User: The target is a bacterial anti-sigma factor antagonist.

Target sequence: MKTTFKEEEKNFVMYFEGRLDTAASAEVEKSMAPLYECSGHDIILDCTALEYISSSGLRLFLGLLKAAKPKGSHVYLRNMNEDLRQVFAMTGFINLFEFI

Starting minibinder sequence: SMAVRYAKEAVKLIVIVVKKKKNGEDTSKTVKKAEKVLRKVTDIKAAAETAVKEGLTQDELQSVLLDIDDPKLMDKLIDIIYAFHKIKEKQ

The predicted pose of the binder on its target:
Amino acid sequence: MKTTFKEEEKNFVMYFEGRLDTAASAEVEKSMAPLYECSGHDIILDCTALEYISSSGLRLFLGLLKAAKPKGSHVYLRNMNEDLRQVFAMTGFINLFEFI
Amino acid sequence: SMAVRYAKEAVKLIVIVVKKKKNGEDTSKTVKKAEKVLRKVTDIKAAAETAVKEGLTQDELQSVLLDIDDPKLMDKLIDIIYAFHKIKEKQ
Repeated sequence: MKTTFKEEEKNFVMYFEGRLDTAASAEVEKSMAPLYECSGHDIILDCTALEYISSSGLRLFLGLLKAAKPKGSHVYLRNMNEDLRQVFAMTGFINLFEFI
Repeated sequence: SMAVRYAKEAVKLIVIVVKKKKNGEDTSKTVKKAEKVLRKVTDIKAAAETAVKEGLTQDELQSVLLDIDDPKLMDKLIDIIYAFHKIKEKQ
């Protein structure tokens, strides 16, 4: 599981590559720290290369969303494949996030 | 079994949290009780089945999830919600 952080003019972008499972979640949580300084930016979670997401991974995305809302930052899930979008639908998370 | 008893008790407390949220009541004490029992839950399927039987909705379960801050308990409740969906899908 690999993450890449990129700051753009209007957005913080994080790319997720591989499997965001329980074993990876602690390291990924640490890599997500820059996203929490999000005031003045929106957040794009790029899922183009994301293959799998566990309950721990869903929790990380939910935690970020909860922190971003009071700062006025929107969180977008970009390029999430249909199988993973179904996981979000099954847990009811699909309505909390904006998919692009 | 004890696994089933903990599952049923955790769901009973979740039902109470949901009712309090609907009434605008403070949920903090009941959420703490639910967390203590949820830590002991090992039978995810039994908890999901009990939640279906109690008439909980996916949105109601998600609303309780938003009140939980302990990462391990959040993961467990997410697993219960996923199992809940699978049961409802087959009905």

Expert: All structures and outcomes here are computed predictions about the binding interface, not measurements.

User: Is changing the binder's Gln62 to Leu likely to make it stickier?

Expert: Yes, it is predicted to be far stickier. Gln62, on helix 4, hydrogen-bonds to the backbone of target Gly92 and touches Leu96. Leucine gives up both to lie against target Gly92 and Phe93, a patch that probably suits a nonpolar side chain. This design becomes the running best.

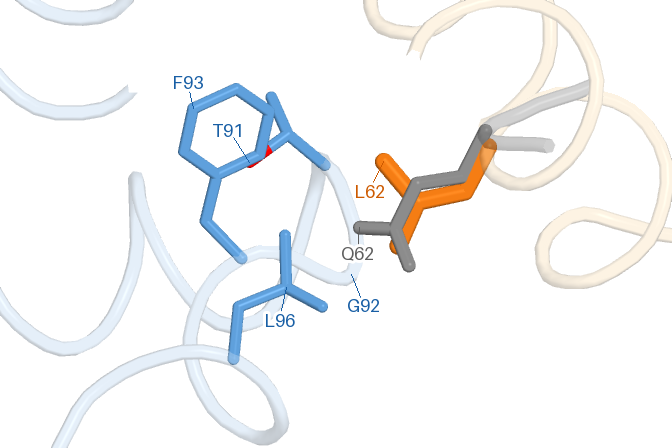
Binder Gln62 to Leu, with the old side chain gray, the new one orange, and target Thr91, Gly92, Phe93 and Leu96 blue. Only one of the repeated predictions is pictured each time, with dashes for its possible hydrogen bonds; the text goes by what most predictions agree on, which may be fewer bonds.

User: Should His85 to Trp be considered a gain-of-binding substitution?

Expert: No, predicted binding falls sharply. Both side chains reach target Met90 from helix 5, but binder Gln58 loses contact with target Gly92. A large, mostly nonpolar ring may fit poorly here.

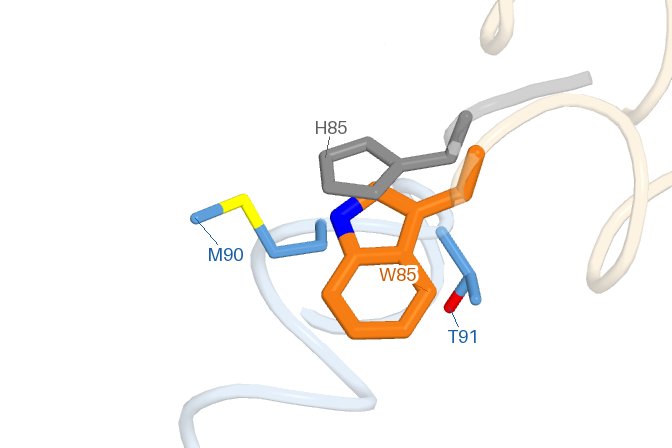
Binder His85 to Trp, beside target Met90 and Thr91.

User: If we swap Ile78 to Tyr, does the binder hold on any differently?

Expert: Yes, its modelled hold is far weaker. Ile78, on helix 5, nestles among target Ser55, Leu58, Arg59 and Phe93. With tyrosine the binder cannot be placed reliably, perhaps because the ring overfills that space.

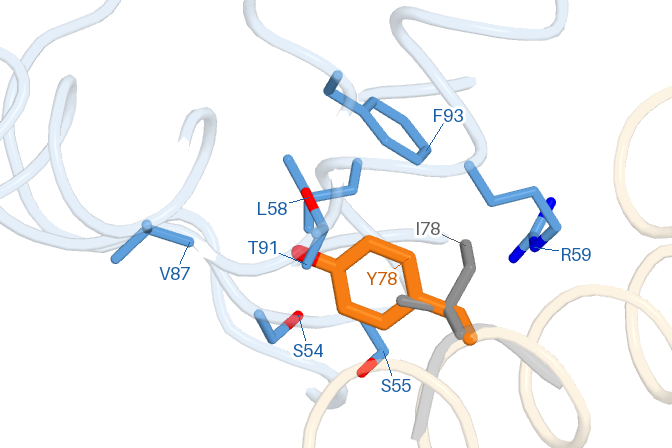
Binder Ile78 to Tyr, overlaid on the earlier pose, near target Ser55, Leu58, Arg59 and Phe93.

User: With Asp75 to Leu, would the binder hold on more firmly?

Expert: No, much less firmly, by prediction. Asp75, on helix 5, forms a salt bridge with target Arg59 and a hydrogen bond with Ser56. Leucine touches target Ser55 and Arg59 but can form neither bond. Binder Pro71 also loses its backbone hydrogen bond to that arginine.

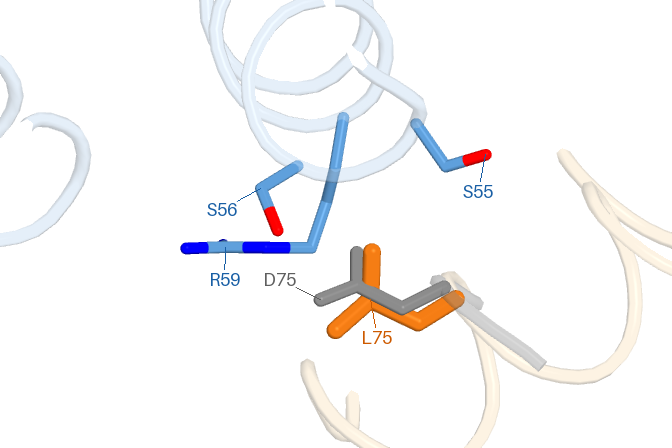
Binder Asp75 to Leu, with target Ser55, Ser56 and Arg59.

User: How does Gln58 to Asn fare against the running best?

Expert: It is predicted to fare far worse. Gln58, on helix 4, hydrogen-bonds to the backbone of target Met90 and rests on Thr91 and Gly92. Asparagine, one carbon shorter, only grazes all three, suggesting that reach matters.

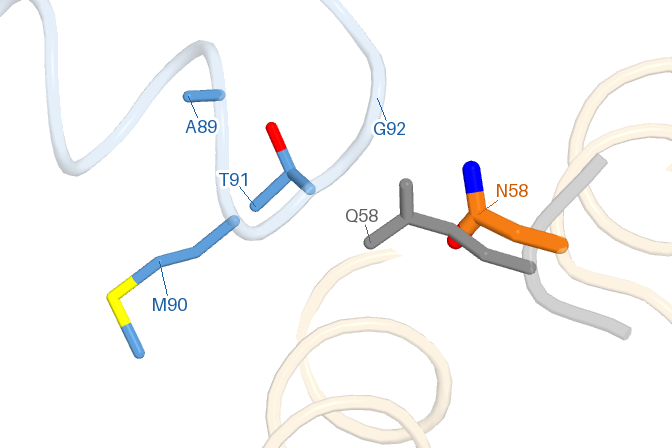
Binder Gln58 to Asn, with target Ala89 through Gly92.

User: How does Ile68 to Tyr affect the favourability of binding?

Expert: Computed favourability is about the same, so the running best stands. This loop residue hydrogen-bonds to target Lys66 through its backbone in both designs, which may explain why the side chain matters little.

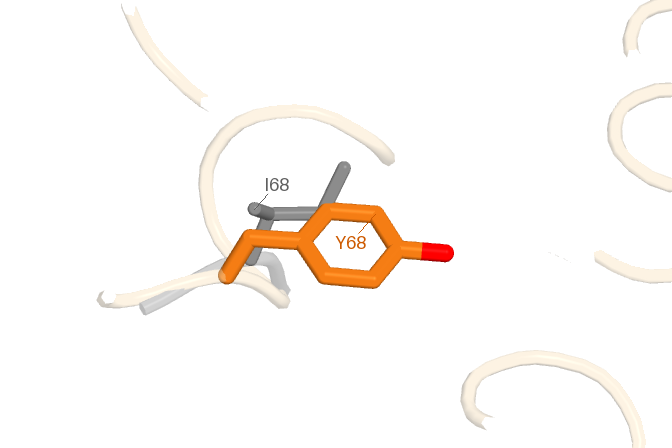
Binder Ile68 to Tyr, with no target residue close enough to draw.

User: Is Ile78 to Trp likely to make the binder stickier?

Expert: No, it is expected to be far less sticky. Isoleucine's fit against target Leu58 and Phe93 gives way to an uncertain binding arrangement. Tryptophan is hydrophobic too, but probably too bulky.

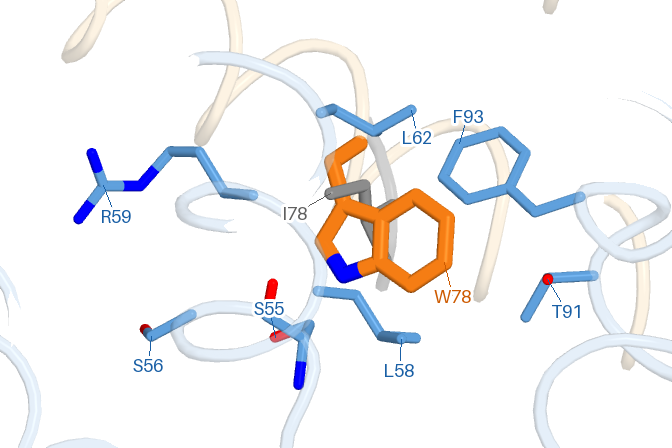
Binder Ile78 to Trp, among target Ser55, Leu58, Arg59 and Phe93.

User: Does Met74 to Trp count as a gain of binding?

Expert: No, it brings a large predicted loss. Met74, on helix 5, touches target Arg59 and Leu62. Tryptophan also reaches target Gly63 and Lys66, but the backbone hydrogen bond from binder Pro71 to target Arg59 disappears. The ring may add contact at the cost of displacing its neighbours.

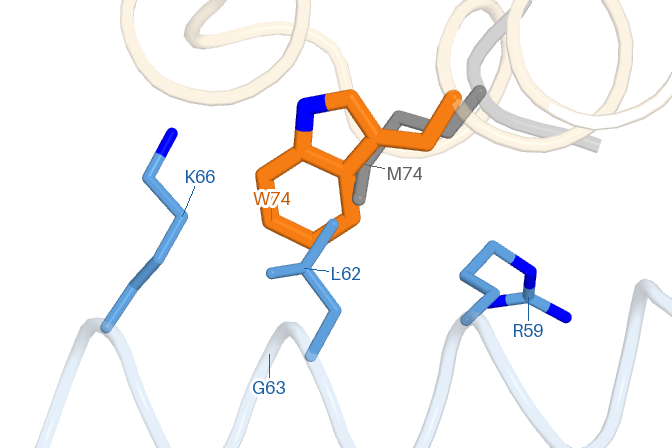
Binder Met74 to Trp, with target Arg59, Leu62, Gly63 and Lys66.

User: Does swapping Val17 to Ile change the binder's hold?

Expert: Not really; the modelled hold is much as before, and valine stays. Neither residue makes lasting contact with the target from this helix 1 position.

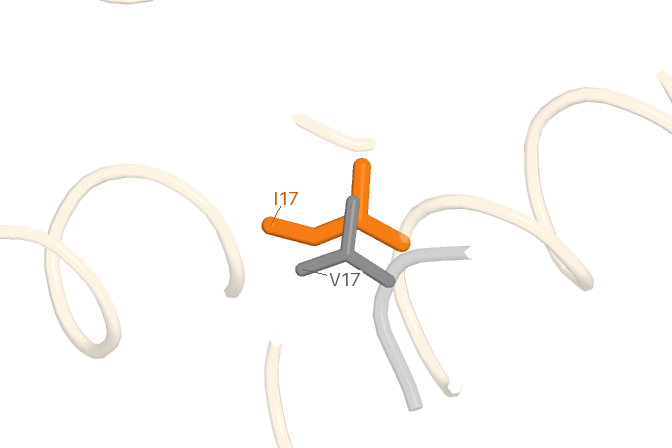
Binder Val17 to Ile, with no target residue in drawing range.

User: Would Met74 to Gly give a firmer grip?

Expert: No, the predicted grip is far weaker. Glycine removes the side chain that meets target Arg59 and Leu62, and no dependable pose emerges. It may both leave a gap and loosen the helix.

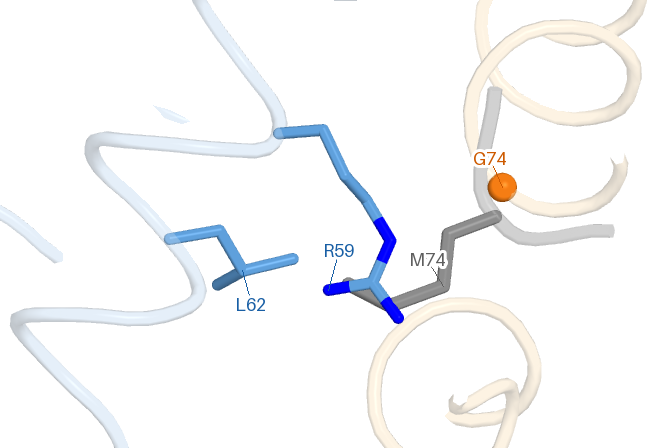
Binder Met74 to Gly, beside target Arg59 and Leu62.

User: How does Ile78 to Arg compare with the running best?

Expert: It fares far worse in the predictions, with the binder's placement unresolved. A long, charged side chain probably suits neither the hydrophobic target Leu58 and Phe93, where isoleucine sits, nor the positive Arg59 beside them.

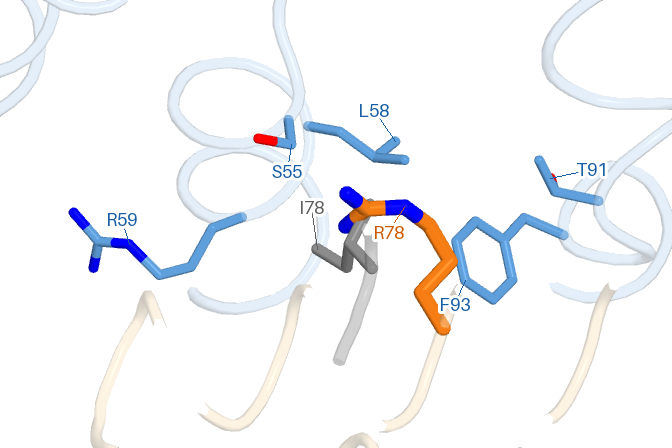
Binder Ile78 to Arg, among target Ser55, Leu58, Arg59 and Phe93.

User: What does His85 to Leu do to the favourability of binding?

Expert: Computed favourability drops steeply. Histidine rests on target Met90, whereas the leucine design has no trustworthy pose. Together with tryptophan, this suggests that the position prefers a polar side chain despite its greasy neighbour.

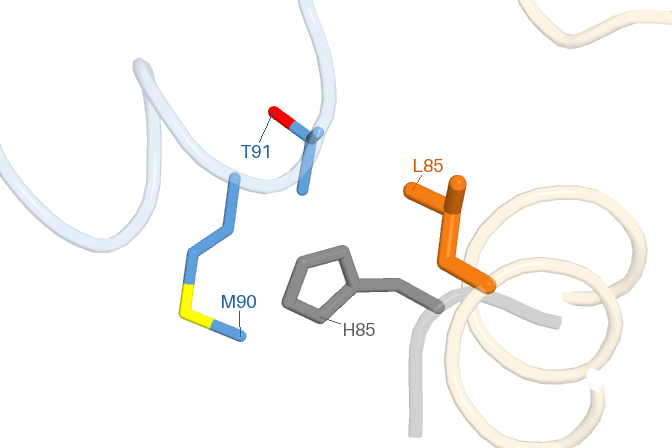
Binder His85 to Leu, beside target Met90 and Thr91.

User: Is Asp75 to Tyr likely to make the binder stickier?

Expert: No, it is predicted to be much less sticky. Tyrosine removes the carboxylate that bonds to target Ser56 and Arg59, and the complex becomes uncertain. As with leucine, the missing charge is a plausible cause.

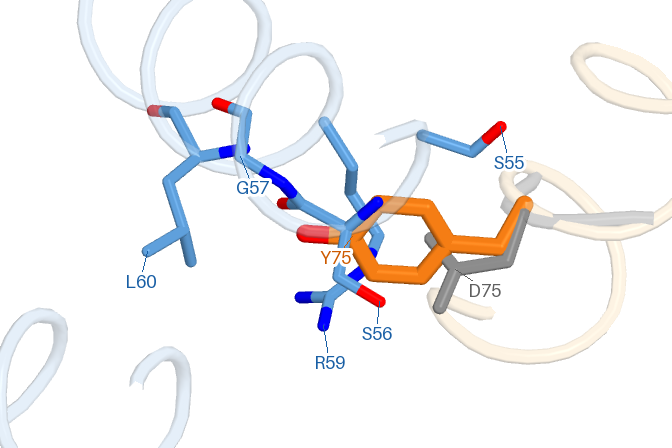
Binder Asp75 to Tyr, overlaid on the earlier pose, near target Ser55, Ser56 and Arg59.

User: Should His85 to Gln be considered a gain-of-binding substitution?

Expert: Yes, the predicted gain is large. Glutamine keeps the contact with target Met90, binder Glu89 now joins it there, and binder Gln58 gains a hydrogen bond to the backbone of target Ala89. A flexible polar side chain may let its neighbours settle closer. This becomes the running best, retaining binder Leu62.

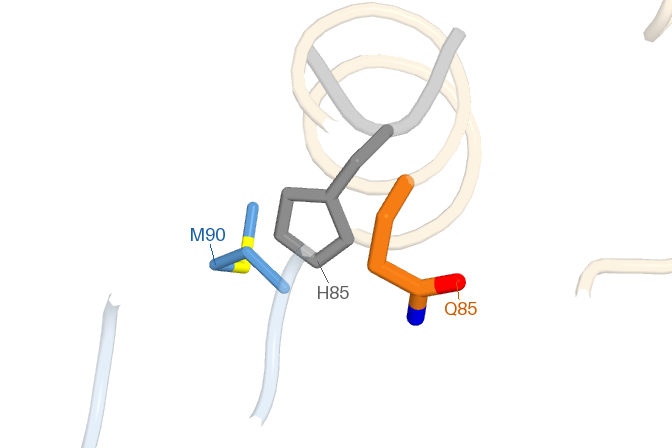
Binder His85 to Gln, beside target Met90.

User: If we swap Ile68 to Met and Leu73 to Ala together, does the binder hold on differently?

Expert: Yes, it is modelled to hold on better, and both substitutions carry forward. In the running best, loop residue Ile68 has no persistent target contact, and methionine only brushes target Lys66. Position 73, on helix 5, has none before or after. These contacts do not explain the gain, and neither substitution can be credited alone.

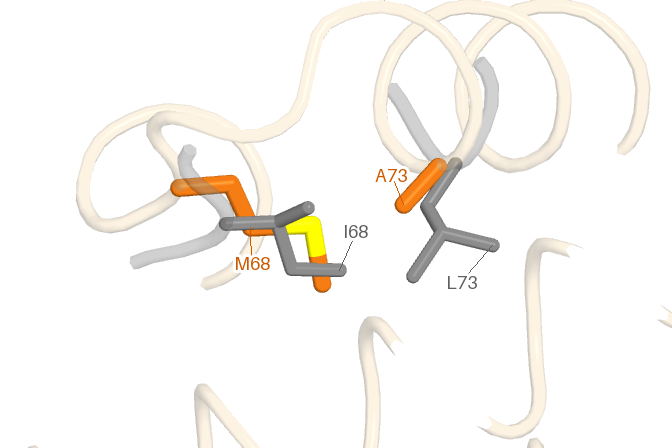
Binder Ile68 to Met and Leu73 to Ala, with no target residue close enough to draw.

User: Would Tyr82 to Gly with Lys86 to Glu make the hold firmer?

Expert: No, it is expected to be less firm. On helix 5, Tyr82 leans on target Met90 and Thr91, which glycine scarcely reaches, while position 86 touches Met90 either way. Binder Gln58 also loses its hydrogen bond to target Met90 and its contact with Thr91. Lost ring packing may contribute, but the two effects cannot be separated.

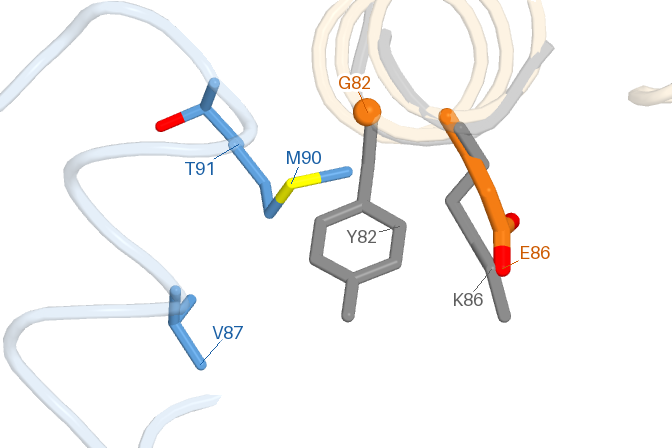
Binder Tyr82 to Gly and Lys86 to Glu, with target Val87, Met90 and Thr91.

User: How does Leu62 to Tyr with Tyr82 to Thr fare against the running best?

Expert: It is predicted to fare far worse. Binder Leu62 covers target Gly92 and Phe93, and binder Tyr82 covers target Met90 and Thr91, but the new design has no reliable placement. Crowding at the first site, lost packing at the second, or both could be responsible.

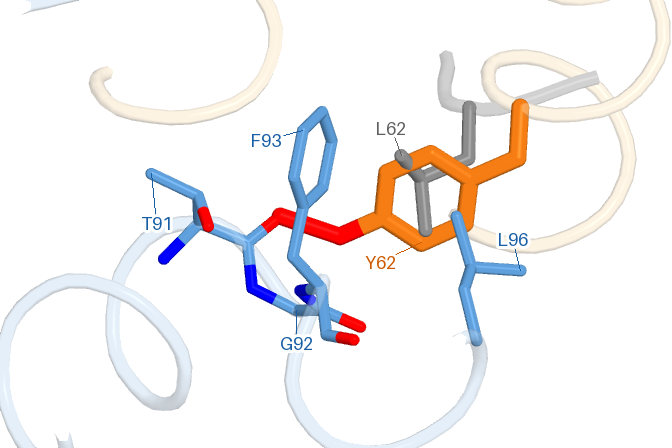
Binder Leu62 to Tyr, with target Thr91, Gly92, Phe93 and Leu96.

User: How does Leu62 to Ala affect the favourability of binding?

Expert: Computed favourability goes down sharply. Alanine loses leucine's contact with target Phe93 and only skims Thr91 and Gly92. Binder Asp69 gains a salt bridge to target Lys66, but some contacts with target Arg59 and Leu62 vanish. Alanine seems too small for this patch.

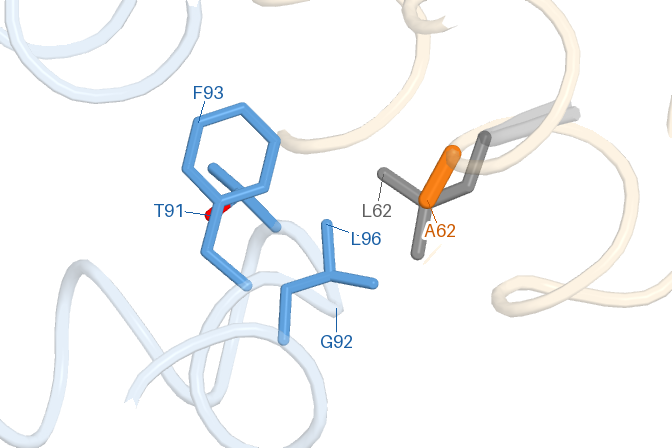
Binder Leu62 to Ala, with target Thr91, Gly92, Phe93 and Leu96.

User: Which design is best overall?

Expert: The design combining Gln62 to Leu, Ile68 to Met, Leu73 to Ala and His85 to Gln, which is predicted to bind far better than the start.

Its sequence is: SMAVRYAKEAVKLIVIVVKKKKNGEDTSKTVKKAEKVLRKVTDIKAAAETAVKEGLTQDELLSVLLDMDDPKAMDKLIDIIYAFQKIKEKQ

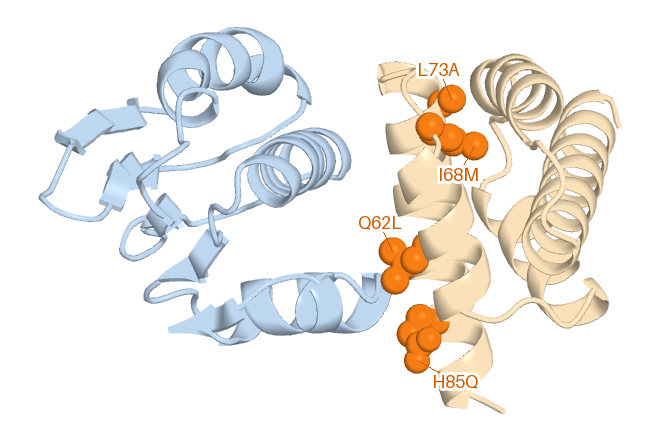
The final complex, with the target pale blue, the binder pale orange, and side chains that differ from the start as orange spheres.

User: What does this target want from a binder?

Expert: The predictions favour medium-sized nonpolar side chains on helices 4 and 5: binder Leu62 against target Gly92 and Phe93, binder Ile78 against target Leu58 and Phe93, and binder Met74 along target Arg59.

They also favour well-placed polar groups. Binder Asp75 supplies a carboxylate for target Ser56 and Arg59, binder Gln58 an amide long enough to reach the backbone of target Met90, and binder Gln85 a flexible polar neighbour for that methionine. Binder Tyr82 seems worth keeping, as do Met68 and Ala73, though that evidence comes from paired substitutions. Binder Leu65, Leu66, Pro71, Asp79 and Ile81 also line the interface but are untested.

The predictions argue against aromatic bulk or positive charge at binder position 78, tryptophan or glycine at 74, shortening 58 or 62, removing the charge at 75, and hydrophobic replacements at 85.